A phenylalanine on one of the target's helices, with a histidine beside it and an arginine on another helix nearby, marks the site this nanobody is modelled against. The target is a gamma-glutamylcyclotransferase family protein from Salinisphaera shabanensis. All structures and binding changes here are computed predictions, not experimental observations.

Target sequence: MHQVFVYGTLRPGGRNHHFMATATHLGAYTTPAAFTLLDTGPYPAALDEGKTALVGDVFTVDDDTFAALDRLEDYPVHYTRRKLATDYGDAWVYLWIAAQDPTWPVIDHGDWCRHMREHSDNS

Starting nanobody: QVQLQESGGGLVQAGGSLRLSCAASGRTSGIIAYAWFRQTPGKEREFVAAIFTGIGIKLYADSVKGRLTISRGNAKNTVSLQMNVLKPDDTAVYYCAAFGTRPVDDYDYWGQGTQVTVSS

In silico complex, binder last:
Amino acid sequence: MHQVFVYGTLRPGGRNHHFMATATHLGAYTTPAAFTLLDTGPYPAALDEGKTALVGDVFTVDDDTFAALDRLEDYPVHYTRRKLATDYGDAWVYLWIAAQDPTWPVIDHGDWCRHMREHSDNS
Amino acid sequence: QVQLQESGGGLVQAGGSLRLSCAASGRTSGIIAYAWFRQTPGKEREFVAAIFTGIGIKLYADSVKGRLTISRGNAKNTVSLQMNVLKPDDTAVYYCAAFGTRPVDDYDYWGQGTQVTVSS
Repeated sequence: MHQVFVYGTLRPGGRNHHFMATATHLGAYTTPAAFTLLDTGPYPAALDEGKTALVGDVFTVDDDTFAALDRLEDYPVHYTRRKLATDYGDAWVYLWIAAQDPTWPVIDHGDWCRHMREHSDNS
Repeated sequence: QVQLQESGGGLVQAGGSLRLSCAASGRTSGIIAYAWFRQTPGKEREFVAAIFTGIGIKLYADSVKGRLTISRGNAKNTVSLQMNVLKPDDTAVYYCAAFGTRPVDDYDYWGQGTQVTVSS
């Protein structure tokens, strides 16, 4: 079993959440203000630097689910992962390491799901 | 662009079996996973199973473990769902879906669905 902190499309209500079908949700968590969250369009990219706290959720996943997440995140090419201390213990977080597009907006409040709701309401 | 075509649905008595197939065509090289979802009227679409290409990892919803099996067909982008010991609650439209890796353009492709009806 592995603990994973997710801040993007894998969160409850996110379009890829079905890959967490057998995962156990431990709870919501907001990281220290040490990241930058970028909007790539279809998904977020968090950088391991900056002044933003990431809003997310911590899950326990089995080995098969963890391997599937590595494939979805294209680890270790586009995302890397490291351990992050949370209220639920250490959890893996996926962090963007590929080239950045300078046109990607910054999500200053750190909450991808809120960001997506606010932009879909302005259709 | 990817097109998905489901087949194999139909009417079956409870306790029976069906095998669903999905054939993918078009630009399939970016696909990392195929999945089956199902939907009953008045409910949201429910994840059933997924299979990841290359490494062959399979994921199942708890409601179907041990009864339904996802597998790759041939190497030509075909996926199957073997459905055993069917129950009336398995009655639904079954959809094939395909997912790509980041940072591809579109991660979700869907078929039109195939009806499975399980009579008691």

In the starting model, the binder's Phe52 in CDR2 and Phe99 in CDR3 both rest against that phenylalanine, target Phe19. Framework residues Phe37 and Phe47 meet target His18, CDR2 runs along the helical stretch from target Asp64 to Arg71, and CDR3 adds polar contacts. Each design makes one substitution in the best design so far and is compared with it.

Variant F99H has lower predicted affinity than the starting nanobody. The binder's Phe99 lies against target His18 and Phe19, whereas histidine keeps only Phe19. Elsewhere, binder Asp106 gains a salt bridge to target Arg15, while binder Arg102 loses its contact with Tyr43 and its salt bridge to Glu73. The smaller, more polar ring probably covers this aromatic patch less well.

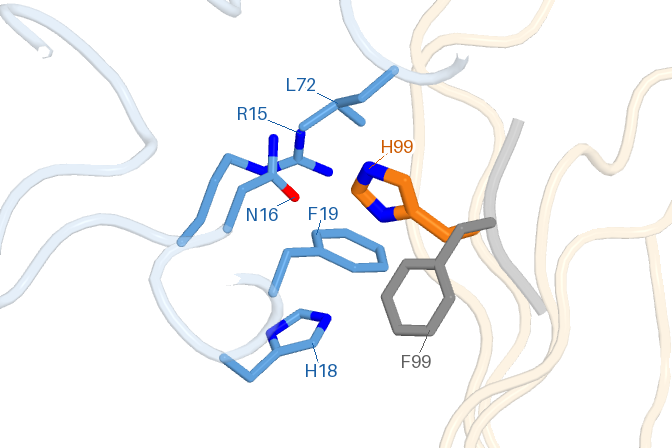
F99H, with the old side chain in gray, the new one in orange, and target residues including His18 and Phe19 in blue. Dashes in these pictures mark polar contacts in a single prediction; the text follows the consensus of the predictions, so the two can differ.

In this binder, L59W sharply reduces predicted binding. Leu59, at the end of CDR2, sits against target Asp64, and with tryptophan there the model finds no reliable binding arrangement. The indole may be too bulky, though there are no trustworthy new contacts to confirm that.

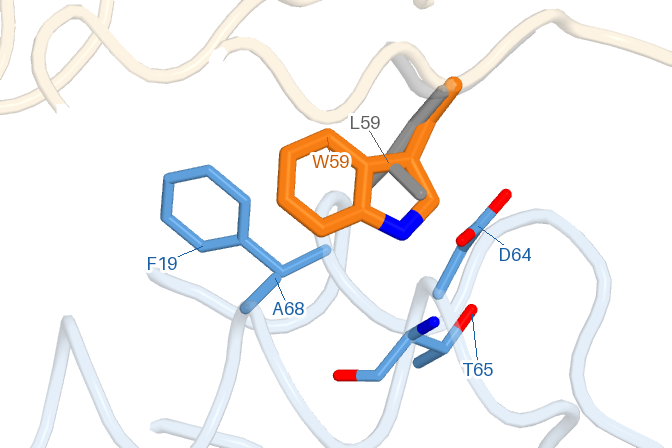
L59W laid onto the earlier design's pose, near target Phe19, Asp64, Thr65 and Ala68.

The model's output for F52P is severely impaired binding. The binder's Phe52 spans target Phe19, Ala68 and Arg71, and the proline variant cannot be placed with confidence. Proline removes the aromatic ring and constrains the backbone, and either change could unsettle CDR2.

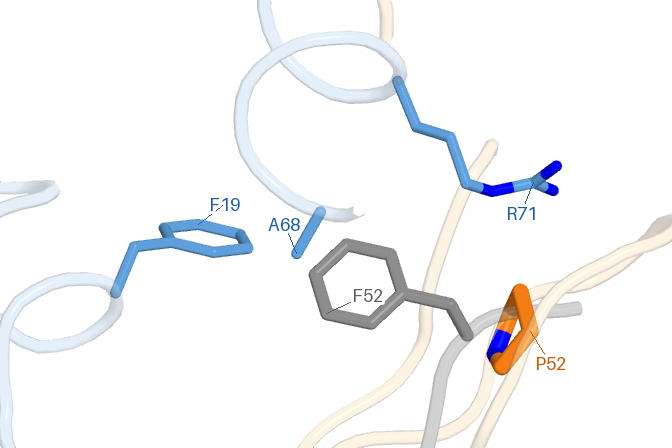
F52P beside target Phe19, Ala68 and Arg71.

Under F52R, binding is expected to be far worse. No dependable complex emerges to show what replaces the ring's contacts. Arginine is long enough to fill space, but it would bring a positive charge to a largely nonpolar spot next to target Arg71, which is a likely mismatch.

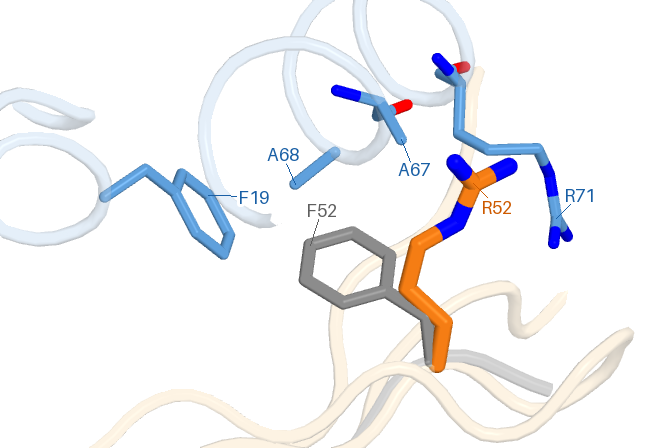
F52R superimposed on the earlier design's pose, with target Phe19, Ala67, Ala68 and Arg71.

As far as predicted binding goes, L59S is highly detrimental. Serine takes away most of the side chain that meets target Asp64, and the binder's placement becomes uncertain. Since both a much larger residue and a small polar one fail, position 59 seems to need a medium-sized hydrophobic group.

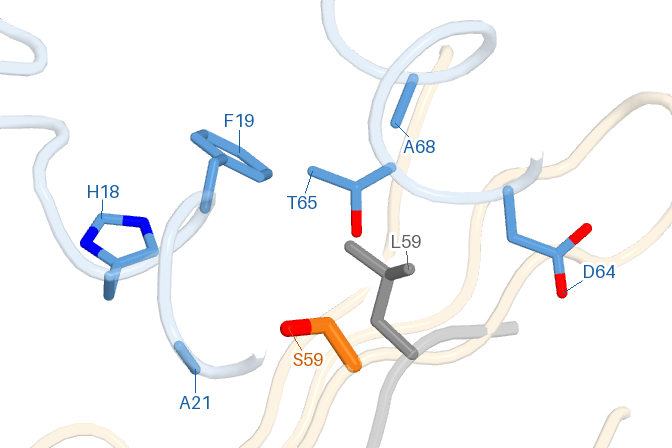
L59S with nearby target residues, including Phe19, Asp64 and Thr65.

Variant F52W comes out with much lower computed affinity. Tryptophan still reaches target Phe19 and Ala68 but no longer lies against Arg71. Binder Thr53 also loses a hydrogen bond to Arg71, and binder Ile57 comes off Ala67. New contacts from binder Ala33 to target Phe19 and from binder Asp106 to target Arg15 do not make up for this. Being aromatic is apparently not enough, and the size and shape of the ring matter too.

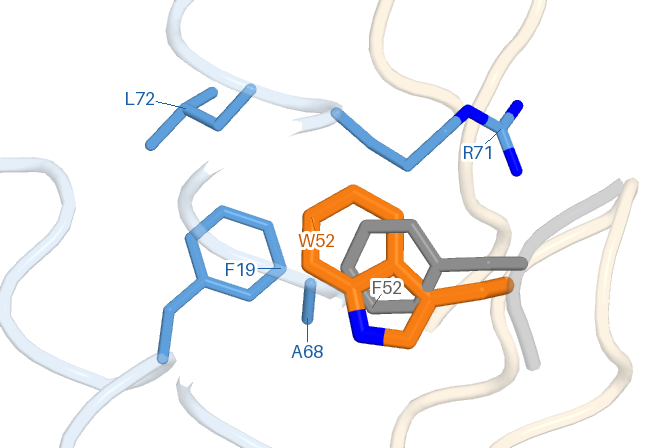
F52W among target Phe19, Ala68, Arg71 and Leu72.

I57R greatly reduces modelled binding. Ile57 in CDR2 touches target Asp64 and Ala67, so you might expect arginine to pair with the aspartate, but the variant has no well-defined bound position. A nearby opposite charge does not guarantee a salt bridge, and this spot may simply prefer a compact nonpolar side chain.

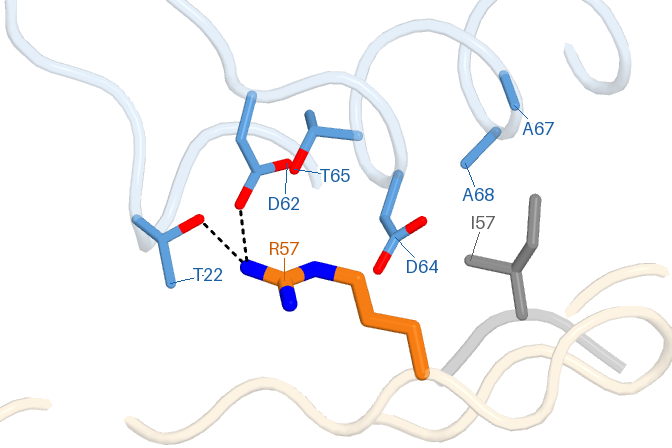
I57R near target residues including Asp62, Asp64 and Ala67.

For I57V, the model reports improved binding. Valine keeps the contact with target Asp64 and gives up Ala67, which binder Ile55 now covers. Binder Asp106 gains its salt bridge to target Arg15, and binder Thr53 loses a hydrogen bond to Arg71. Those last two shifts also occur with F52W, so they hardly explain the gain alone. Trimming one carbon while staying branched and nonpolar may let CDR2 settle better against the helix. I57V is carried forward.

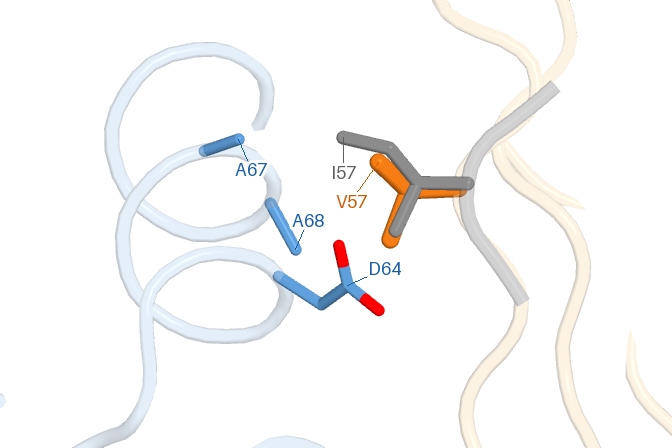
I57V alongside target Asp64, Ala67 and Ala68.

Under F52E, predicted binding is far worse than in the I57V design. The ring that met target Phe19, Ala68 and Arg71 is gone, and the model settles on no convincing complex. Glutamate could in principle pair with Arg71, but it presumably cannot replace the nonpolar surface, which fits the other failures at this position.

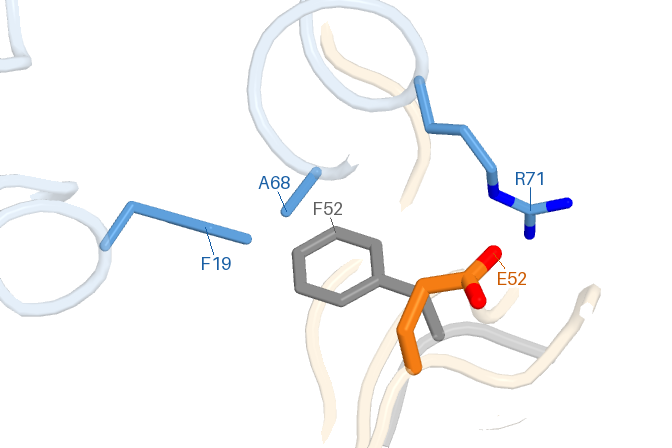
F52E with target Phe19, Ala68 and Arg71.

For computed binding, I55R is strongly detrimental. Ile55 in CDR2 rests on target Ala67, while arginine only grazes it, even though binder Thr53 recovers its hydrogen bond to Arg71. Lost hydrophobic packing is a plausible cause, perhaps compounded by a positive charge near target Arg71.

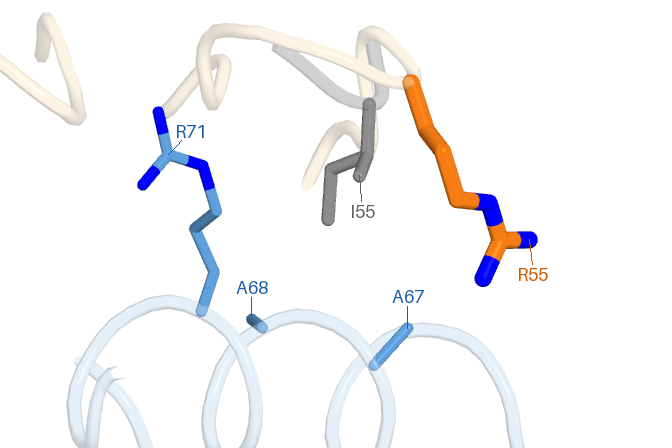
I55R next to target Ala67, Ala68 and Arg71.

Variant R102E has higher predicted affinity than the best design so far. Arg102 in CDR3 hydrogen-bonds to target Thr9, lies against Tyr43 and forms a salt bridge with Glu73. Glutamate hydrogen-bonds to both Thr9 and Asn16, nestles against Thr9, Tyr43 and Leu72, and makes a backbone-to-backbone hydrogen bond with Leu72. Neighbouring binder Pro103 also picks up target Asp74. The closer fit appears to outweigh trading a salt bridge for a like charge near Glu73. The best design so far is now I57V+R102E.

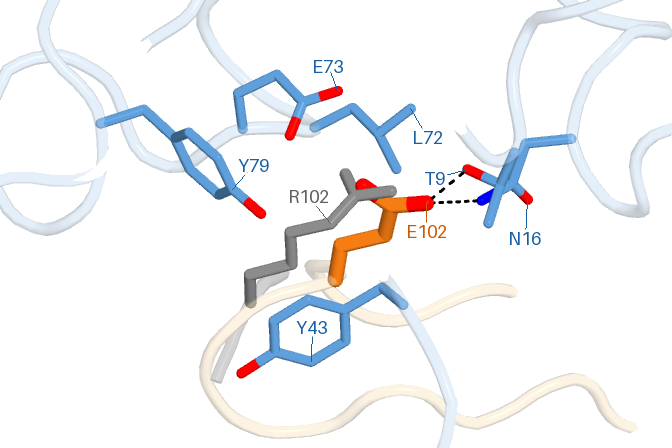
R102E amid target Thr9, Asn16, Tyr43, Leu72, Glu73 and Tyr79.

In this background, I32W does not appreciably alter predicted binding. Ile32 in CDR1 contacts target Arg71 and Leu72, and tryptophan keeps both while adding Phe19. Binder Ala50 and Val57 gain contacts with target Phe19 and Ala67 respectively, and binder Thr53 regains its hydrogen bond to Arg71. However, binder Glu102 loses its hydrogen bonds to Thr9 and Asn16 and its packing against Thr9. The gains and losses seem to cancel, and Ile32 stays.

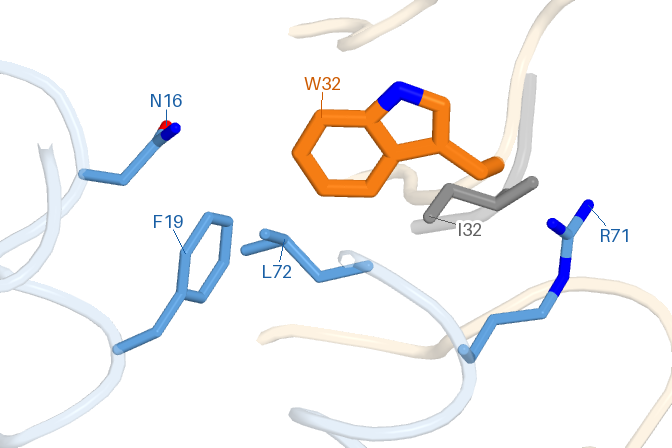
I32W near target Asn16, Phe19, Arg71 and Leu72.

The model returns badly impaired binding for F99D. Where binder Phe99 covered target His18 and Phe19, aspartate offers a short charged group, and no credible docked structure results. Together with the milder loss from histidine, this suggests that the position needs a nonpolar ring.

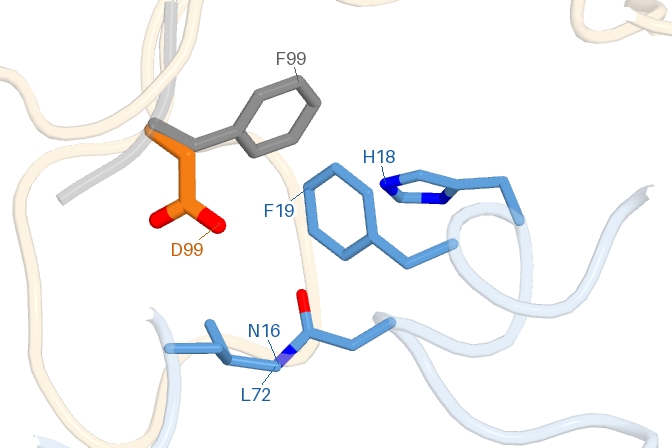
F99D placed on the earlier design's pose, with target Asn16, His18, Phe19 and Leu72.

Under G54D, binding is predicted to be better. Gly54 in CDR2 has no consistent contact with the target, whereas aspartate lies against target Arg71 and forms a salt bridge with it. The benefit probably comes from adding a complementary charge at an unused position without costing other contacts. G54D joins I57V and R102E.

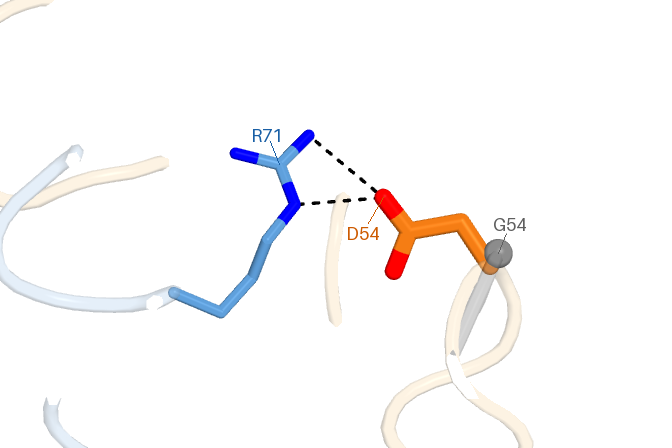
G54D and target Arg71.

As far as modelled binding goes, D106Q is roughly neutral. By now Asp106 in CDR3 has a backbone hydrogen bond with target Arg15 and touches Pro42 and Tyr43, while glutamine holds no lasting contact. The contacts do not explain why that loss costs so little. Asp106 is retained.

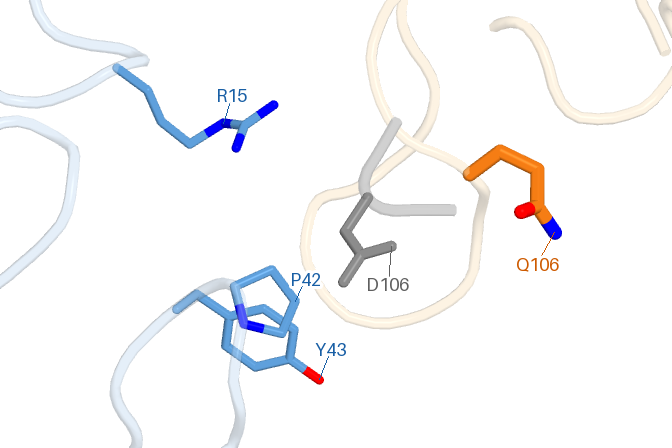
D106Q with target Arg15, Pro42 and Tyr43.

The best design overall is G54D+I57V+R102E, which has a confidently modelled interface and is predicted to bind far better than the starting nanobody.

Final sequence: QVQLQESGGGLVQAGGSLRLSCAASGRTSGIIAYAWFRQTPGKEREFVAAIFTDIGVKLYADSVKGRLTISRGNAKNTVSLQMNVLKPDDTAVYYCAAFGTEPVDDYDYWGQGTQVTVSS

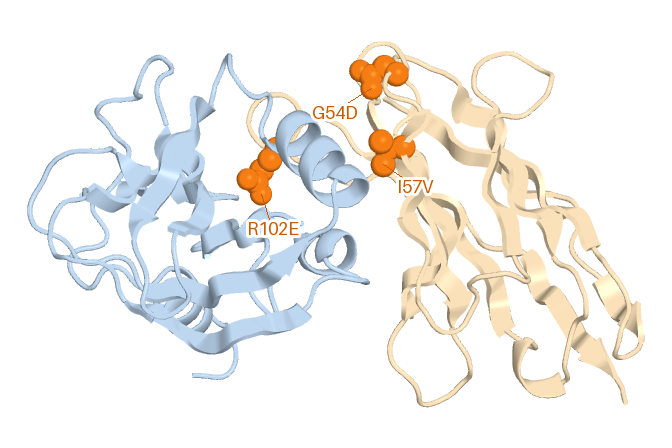
The whole final complex, with the target in pale blue, the binder in pale orange, and the side chains of G54D+I57V+R102E as orange spheres.

For this target, the predictions favor an aromatic core, with binder Phe52 against target Phe19, Ala68 and Arg71, and binder Phe99 against His18 and Phe19. Framework Phe37 and Phe47 also meet His18, though neither is varied here. Along the helix carrying target Asp64 and Ala67, the preference is for modest aliphatic side chains on the binder: isoleucine at 55, valine at 57 and leucine at 59.

Around that core, the predictions favor acidic residues where they have specific partners. Binder Asp54 pairs with target Arg71, and binder Glu102 hydrogen-bonds to target Thr9 and Asn16. Binder positions 32 and 106 each tolerate the one alternative tried, without benefit. The things to avoid are charged or polar replacements for the core phenylalanines, proline or a larger ring at 52, arginine at 55 or 57, and a much bulkier or a small polar residue at 59.